# Side-chain replacements in a minibinder against SulA

The target was the SOS cell division inhibitor SulA from Saccharophagus degradans.

Target sequence: MAAQLSLLAALPETKPSNAGITEIILSEFGDDQSAILLPMLAHLTNKCNDRWLTWIAPTGISKTLLQEYGFNLSRLRLIHPSKTIGKTGALLWDALANGCSHTVVCTAHDLTDQDCRQLESAAIQGNTRGLLLRNRQAQ

Starting minibinder: PRYRVKPIEYRGEQYLDLIEEATGEVVAVFQWYPDGTVRVLFLDGGILHEHRHDRLEDLHEMYPDAVADAVIRELRRMA

This is the structural model for those sequences.
């Protein structure tokens, strides 16, 4: 644990303002979730203690897995949407805009250019970094 | 275990605490929105979980009927 934290401390800090939308492209098989996404999110939960890391409609995780990757579980917020209430886009917009999270993670679905501009505006309003996960065609 | 409900106000908004009587611990917090949807917040394993439901009656999916009924009754009274 301590040696891994030392290596992670070499990663850039998320300061100054980090508001905006970042797209993260993952393979369809989920290997990139283990190798790239989870280590980065775990680092963020340990580095930024003043607000939540929020993950909307998470898949492929468990408490045990998150512990293995060294997440600060006390700074992780998981949002479980209703099946029949509106689109995940509305939850994402609100999570980005409301200022409660330094980072919001969500899988991207069929976003238009206008949708992306609205999300960017929401992220700026909340001073939030939105991480949109996209799947890449399998190799 | 025995539970009680306690309305609270925070920053001008109304919430309902579900409190375990034996410990005094708040085990869940509820918010009912004008559009009929419900927000449920709780800690599990140190992680903050937020569940969104379409209507109050959906709380029976998460809680025993007696608890869900008490929460629903109080949220309606608060509205």
């Amino acid at each position: 644990m301590a040696a891994q934290l030392s290596l992670l401390a070499a990663l850039p800090e998320t300061k100054p303002s980090n508001a905006g939308i970042t797209e993260i492209i993952l393979s369809e098989f989920g290997d990139d979730q283990s190798a790239i996404l989870l280590p980065m999110l775990a680092h963020l939960t340990n580095k930024c203690n003043d607000r939540w890391l929020t993950w909307i409609a998470p898949t492929g995780i468990s408490k045990t897995l998150l512990q293995e990757y060294g997440f600060n579980l006390s700074r992780l917020r998981l949002i479980h949407p209703s099946k029949t209430i509106g689109k995940t886009g509305a939850l994402l917009w609100d999570a980005l805009a409301n200022g409660c999270s330094h980072t919001v993670v969500c899988t991207a679905h069929d976003l238009t250019d206008q949708d992306c501009r609205q999300l960017e505006s929401a992220a700026i309003q909340g001073n939030t970094r939105g991480l949109l996960l996209r799947n890449r065609q399998a190799q | 275990p025995r539970y009680r409900v306690k309305p609270i106000e925070y920053r001008g908004e109304q919430y309902l605490d579900l409190i375990e009587e034996a410990t005094g611990e708040v085990v869940a917090v509820f918010q009912w929105y004008p559009d009929g949807t419900v927000r449920v917040l709780f800690l599990d394993g140190g992680i903050l979980h937020e569940h969104r439901h379409d209507r109050l009656e959906d709380l029976h999916e998460m809680y025993p009927d007696a608890v869900a009924d008490a929460v629903i009754r109080e949220l309606r009274r608060m509205a």

All structures and binding outcomes described here were predicted by computer, and none was measured experimentally.

## 1. R39K/L48A/E50D

R39K/L48A/E50D came out far behind the starting design, the initial reference, in the prediction. The mutant could not be placed reliably on SulA. Binder L48 had rested against target W52 and R77, while binder E50 formed a salt bridge with R77. Alanine removed most of a hydrophobic side chain and aspartate shortened the acid's reach, either of which could have mattered. Lysine preserved the positive charge at binder position 39.

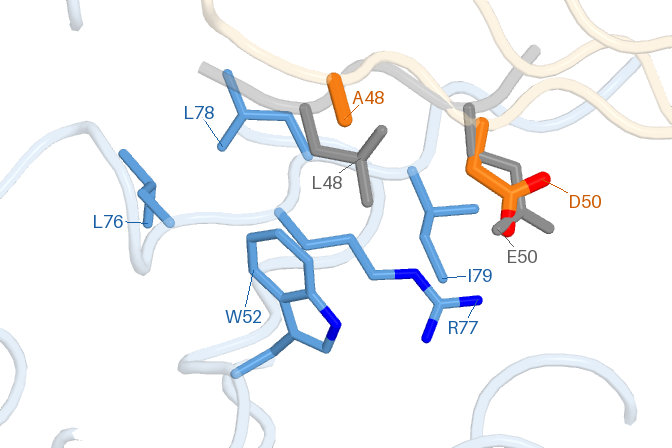
E50D and L48A overlaid on the reference pose near target W52, R77 and I79, with old side chains gray, new ones orange and target residues blue. In every panel, a dashed line is a polar contact in that particular model; the text counts only contacts that most of the models share.

## 2. R39L/I47V/L48V

Predicted affinity decreased with R39L/I47V/L48V. Removing binder R39 eliminated a positive charge near target R77, and binder V47 still touched target L73, L76 and L78. Binder V48, however, lost the backbone hydrogen bond to target L76. The smaller valines may have fitted less snugly, outweighing any relief from charge repulsion.

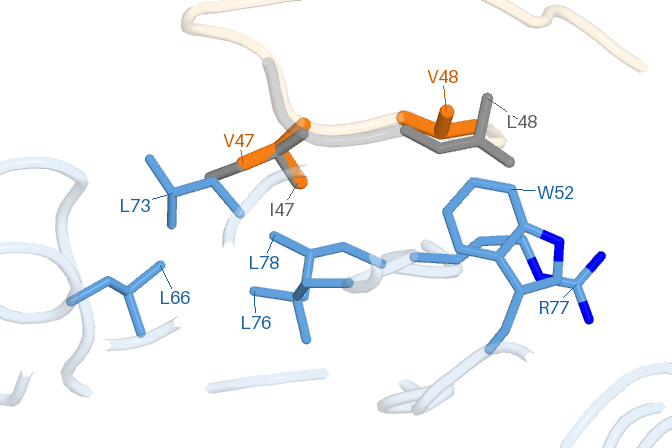
L48V and I47V beside target W52, L73, L76, R77 and L78.

## 3. E50V/H53N

The E50V/H53N mutant scored far below the reference and had no dependable binding pose. Binder H53 had only grazed target S82, making E50V the likelier cause. Valine suits a β-strand but cannot replace glutamate's salt bridge to target R77.

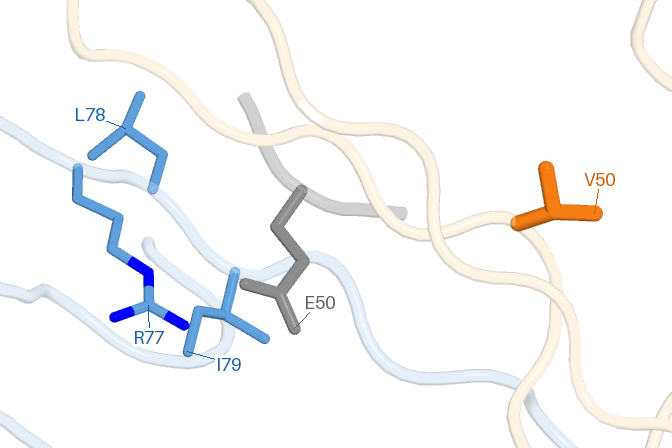
E50V overlaid on the reference pose near target R77, L78 and I79.

## 4. I47P/L48M/E50G

I47P/L48M/E50G badly underperformed in silico, leaving the complex unresolved. All three replacements lay in the binder strand that paired with target residues 76–82. Proline lacks a backbone NH and glycine adds flexibility, so both could have disturbed this pairing, whatever methionine contributed. The salt-bridging acid was also gone.

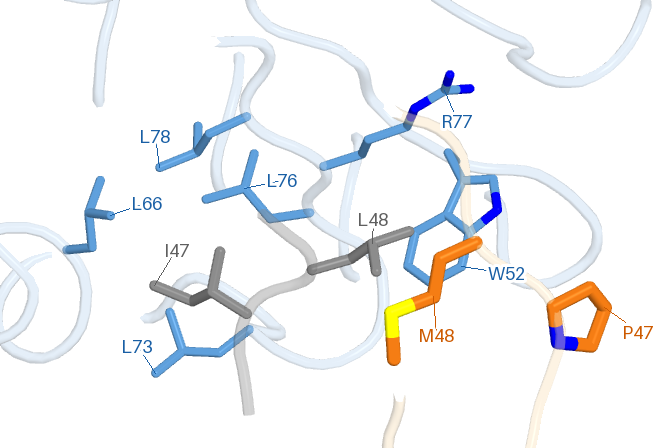
L48M and I47P overlaid on the reference pose near target W52, L73, L76 and L78.

## 5. T37I/R52K

With T37I/R52K, the binder came out behind in the prediction. Binder K52 retained arginine's backbone hydrogen bonds to target H80 and S82 and its contacts with P81 and L91. Neither threonine nor isoleucine at binder position 37 engaged SulA consistently. The contacts did not explain the decline.

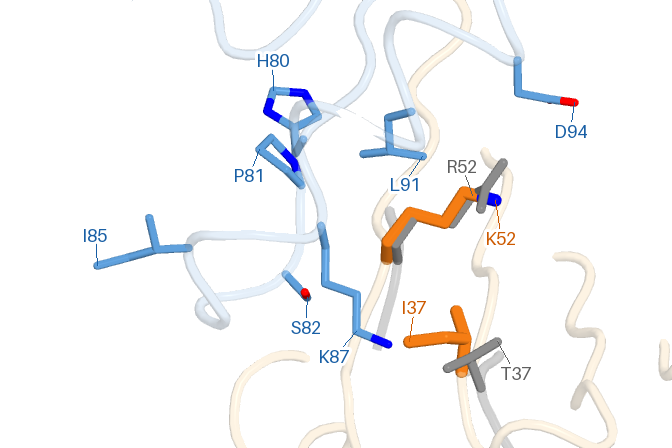
R52K and T37I near target H80, P81, S82, K87 and L91.

## 6. G46L/E50G

Predicted affinity fell sharply for G46L/E50G, and no credible pose emerged. Binder G46 sat in a loop that brushed target L73 and S74, where leucine might have strained the backbone. Glycine at binder position 50 again removed the charged partner of target R77.

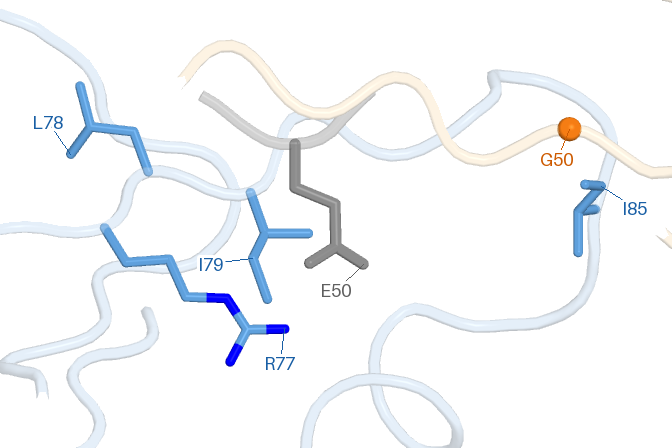
E50G overlaid on the reference pose near target R77, L78 and I79.

## 7. R39Y/R52A/D54L

R39Y/R52A/D54L scored far below the reference. Its placement was uncertain even though binder E50 remained. Alanine removed the long binder side chain that had lain against target P81 and L91, and leucine could not reproduce binder D54's hydrogen bonds to target S82 and T84. These losses plausibly loosened that end of the strand, although R39Y could also have contributed.

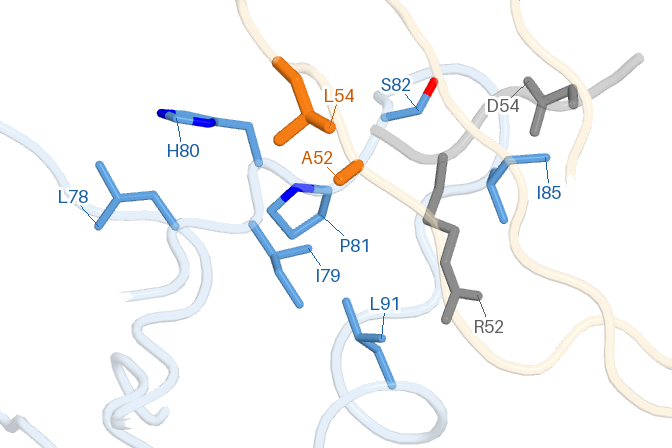
R52A and D54L near target P81, S82, I85 and L91.

## 8. I47M/L48F/H51K

The I47M/L48F/H51K mutant scored about level with the reference, in a shifted pose. Binder M47 kept target L73 and L76 but exchanged L78 for K63. Binder F48 preserved leucine's contacts and also reached target Q4 and L7, while binder K51 stayed against target H80. Binder V26 and V29 now met target M1 as well. The site apparently accommodated these hydrophobic replacements, but added contact brought no net gain, and the reference was retained.

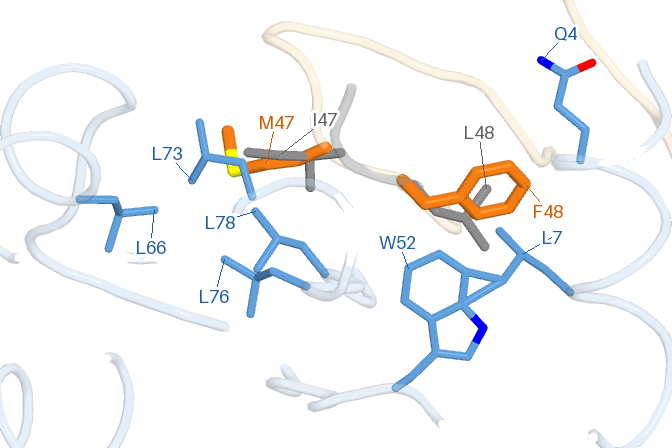
L48F and I47M near target Q4, L7, W52, L73 and L76, with the old binder overlaid on the new pose.

## 9. L48V/H49F/E50Y

L48V/H49F/E50Y fell far behind in the prediction and yielded no trustworthy complex. Phenylalanine could not supply binder H49's hydrogen bond to target H80, and tyrosine lacked the charge to pair with target R77. With binder L48 also shortened, three consecutive interface residues changed, and their effects could not be separated.

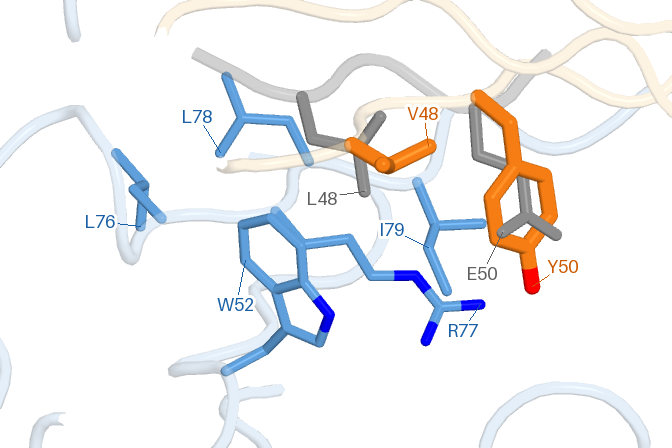
L48V and E50Y overlaid on the reference pose near target W52, R77 and I79.

## 10. G45S/L48I/E50P

A large decrease in predicted affinity accompanied G45S/L48I/E50P, whose binding mode was undefined. Binder G45 had made only glancing contact, and isoleucine kept position 48 hydrophobic. Proline was the clearest suspect: it removed both the acid facing target R77 and a backbone NH where binder E50 had paired with target L78 and H80.

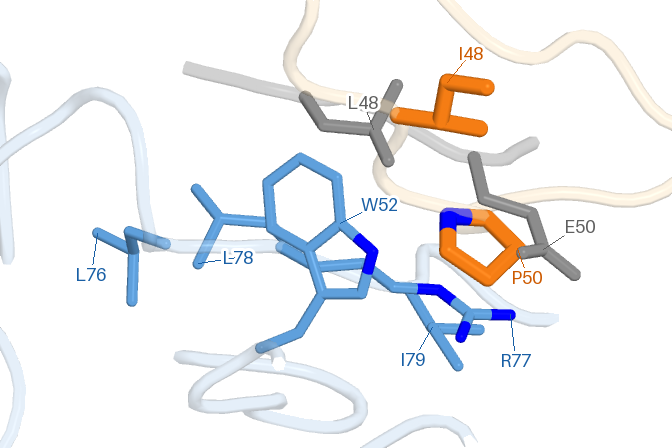
E50P and L48I overlaid on the reference pose near target W52, R77 and L78.

## 11. I47V/D54I

I47V/D54I underperformed the reference in silico. Binder V47 kept its neighbours, target L73, L76 and L78, but binder I54 lost aspartate's hydrogen bonds to target S82 and T84 without finding another partner. The pose shifted, bringing binder H53 against target I85. That contact apparently did not offset the lost bonds or the smaller side chain at position 47.

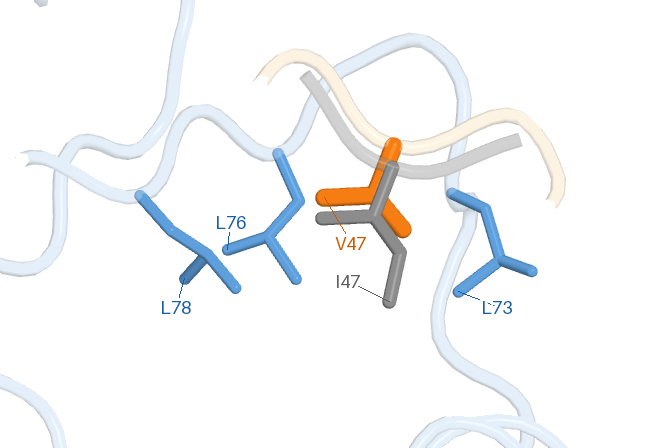
I47V beside target L73, L76 and L78, with the old binder overlaid on the new pose.

## 12. I8A/D54Y

I8A/D54Y outperformed the reference in silico. Binder Y54 gave up aspartate's hydrogen bonds and settled against target P81 and S82. As the pose shifted, binder R52 gained contact with target I79, and binder H53 with target I85. A broad ring against proline may have compensated for the lost bonds, though an indirect effect of I8A, which had no lasting target contact, could not be excluded. This mutant became the reference.

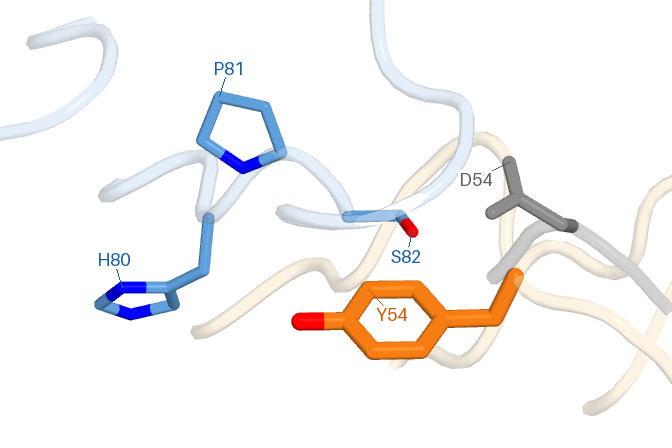
D54Y near target H80, P81 and S82, with the old binder overlaid on the new pose.

## 13. H53Y/Y54D

The H53Y/Y54D mutant scored below the new reference. Binder D54 recovered its hydrogen bonds to target S82 and T84, but binder Y53 merely skimmed S82, whereas histidine had touched target I85 and L91. Binder R52 also traded target I79 for P81. Reduced hydrophobic contact may have outweighed the restored polar bonds.

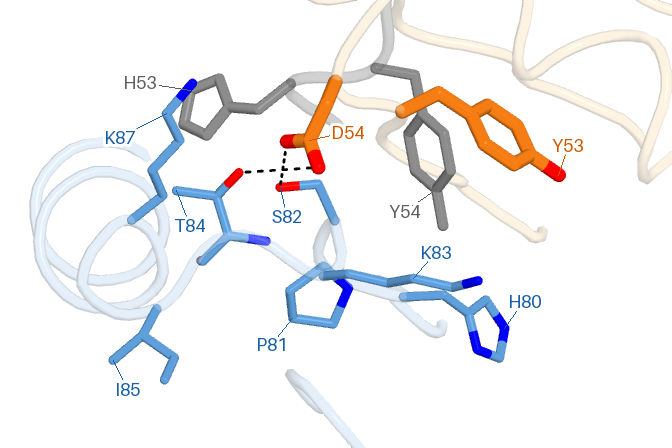
Y54D and H53Y near target P81, S82, T84 and I85.

## 14. H51Y/R52Y/Y54D

Predicted affinity increased with H51Y/R52Y/Y54D. Binder Y51 remained against target H80. Binder Y52 kept the backbone bonds to target H80 and S82 and spread its contacts across I79, P81, S82 and L91, while binder D54 hydrogen-bonded to target S82 and T84, including the latter's backbone.

In the shifted pose, binder H53 left target I85, but binder T37 gained a hydrogen bond to target K87 and binder E61 a salt bridge to target K83. An uncharged ring may have suited this hydrophobic patch, flanked by lysines, better than arginine did, although no replacement was tested alone. The mutant became the reference, carrying I8A forward.

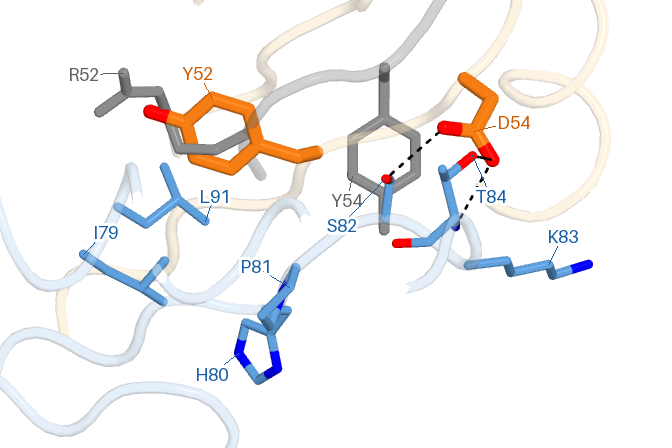
R52Y and Y54D near target I79, P81, S82, T84 and L91.

## 15. R11Q/G45D/A66E

R11Q/G45D/A66E left predicted affinity essentially unchanged. Binder D45 formed a salt bridge with target K63, which glycine had scarcely reached, while binder positions 11 and 66 stayed out of regular contact. Peripheral ion pairs often gain little over their interactions with water, which may have applied here. The replacements were not kept.

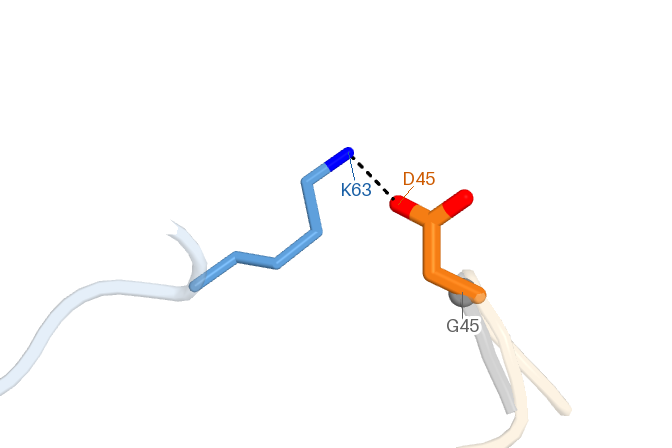
G45D beside target K63, with the old binder overlaid on the new pose.

## 16. G45N/I47E/E50Q

G45N/I47E/E50Q came out far behind in the prediction, without a reliable pose. Besides altering a peripheral binder loop, it put a charge where binder I47 had met target L73, L76 and L78, and neutralized the partner of target R77. Either mismatch could have accounted for the loss.

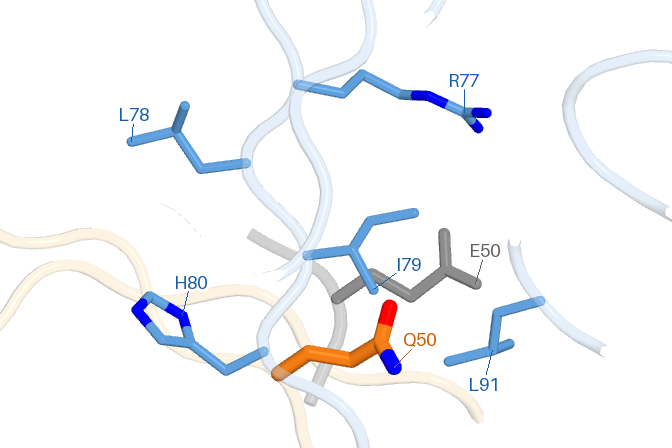
E50Q near target R77, L78, I79 and H80.

## 17. P7R/H49Y

The P7R/H49Y mutant scored far below the reference. Binder H49 had both touched and hydrogen-bonded to target H80, whereas tyrosine lost these interactions and lay against target I79. This suggested a specific role for the compact, polar histidine ring. Binder position 7 did not engage SulA, but P7R might have affected the binder's fold.

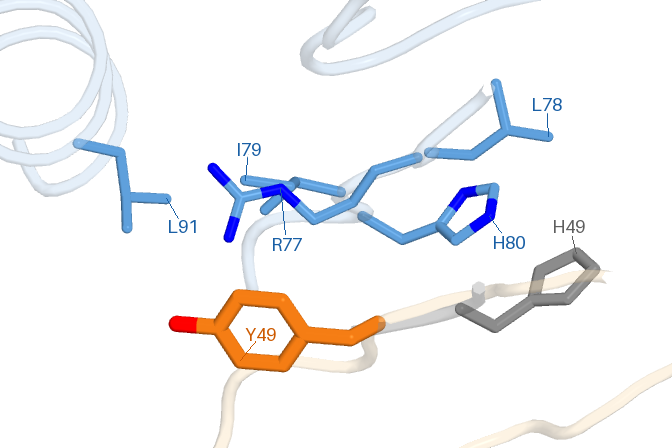
H49Y near target L78, I79 and H80.

## 18. H49W/Y51W/Y52S

Predicted affinity decreased steeply with H49W/Y51W/Y52S. Both binder tryptophans touched target H80, and W49 also reached target L78, but the hydrogen bond from position 49 disappeared. Binder S52 lost target I79 and L91 and the backbone bond to target S82. Bonds from binder T37 to target K87 and binder D54 to the target T84 backbone also vanished. Extra aromatic bulk apparently could not make up for these losses.

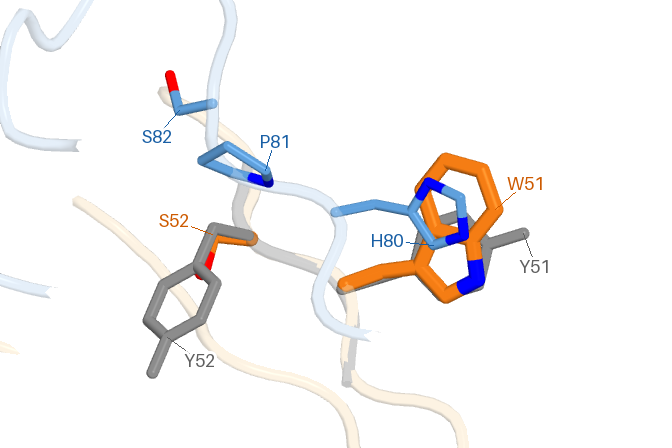
Y52S and Y51W near target H80, P81 and S82, with the old binder overlaid on the new pose.

## 19. D35T/D54Y

D35T/D54Y underperformed in silico. Threonine removed binder D35's salt bridge to target K87, and binder Y54 exchanged the hydrogen bonds to target S82 and T84 for contact with I85. The binder's T37 also lost target K87, its E61 lost target K83, and its Y52 no longer rested against target S82. D54Y had accompanied a gain in mutant 12, so its value may have depended on its neighbours, or D35T may have caused this decline.

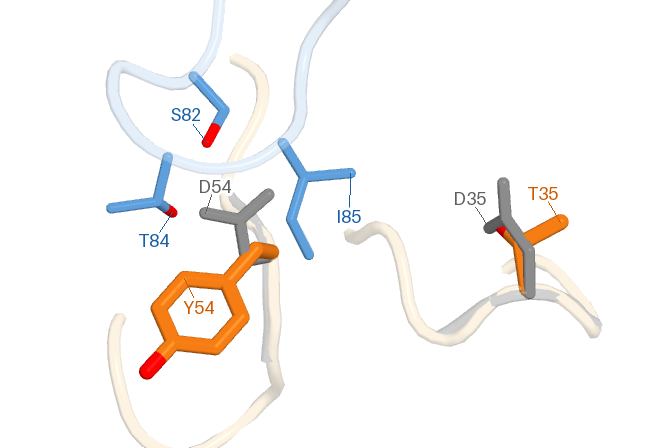
D54Y and D35T near target S82, T84 and I85, with the old binder overlaid on the new pose.

## The resulting design

Mutant 14 was the best overall. It differed from the starting design by I8A/H51Y/R52Y, scored far above it and had a confidently predicted interface.

Final sequence: PRYRVKPAEYRGEQYLDLIEEATGEVVAVFQWYPDGTVRVLFLDGGILHEYYHDRLEDLHEMYPDAVADAVIRELRRMA

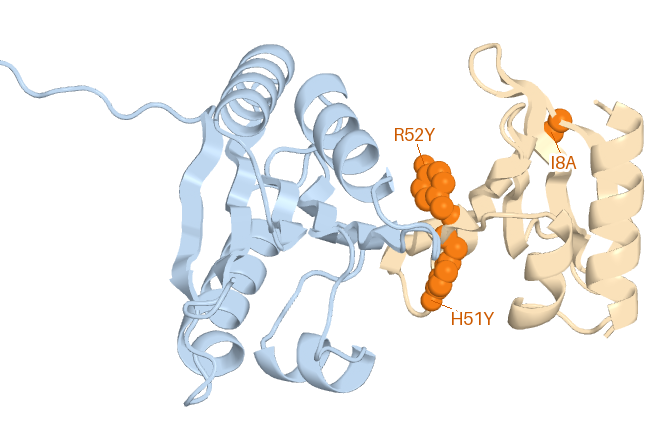
The final complex, with SulA pale blue, the binder pale orange and the side chains of I8A/H51Y/R52Y as orange spheres.

## What SulA asked of a binder

The predictions favored a binder strand paired with target residues 76–82 through the backbones of binder positions 48, 50 and 52. They favored substantial hydrophobic side chains at binder position 47, against the target leucines, and position 48, against target W52 and R77. Isoleucine and leucine served, and methionine with phenylalanine was tolerated. Binder H49 supplied a hydrogen bond to target H80, and binder E50 a salt bridge to target R77. Every mutant replacing either fared far worse in the prediction, although each carried other replacements too.

Further along, the favored combination placed binder Y51 against target H80, binder Y52 across target I79, P81 and L91, and binder D54 beside target S82 and T84. Tyrosine at position 54 was favored in only one setting. Binder D35, T37 and E61 complemented target K87 and K83, whereas an added salt bridge to target K63 brought no evident benefit.

The predictions argued against proline or glycine in the pairing strand, a charge at binder position 47, small side chains at 48 or 52, aliphatic residues at 54, and giving up H49 or E50, even for a close chemical relative.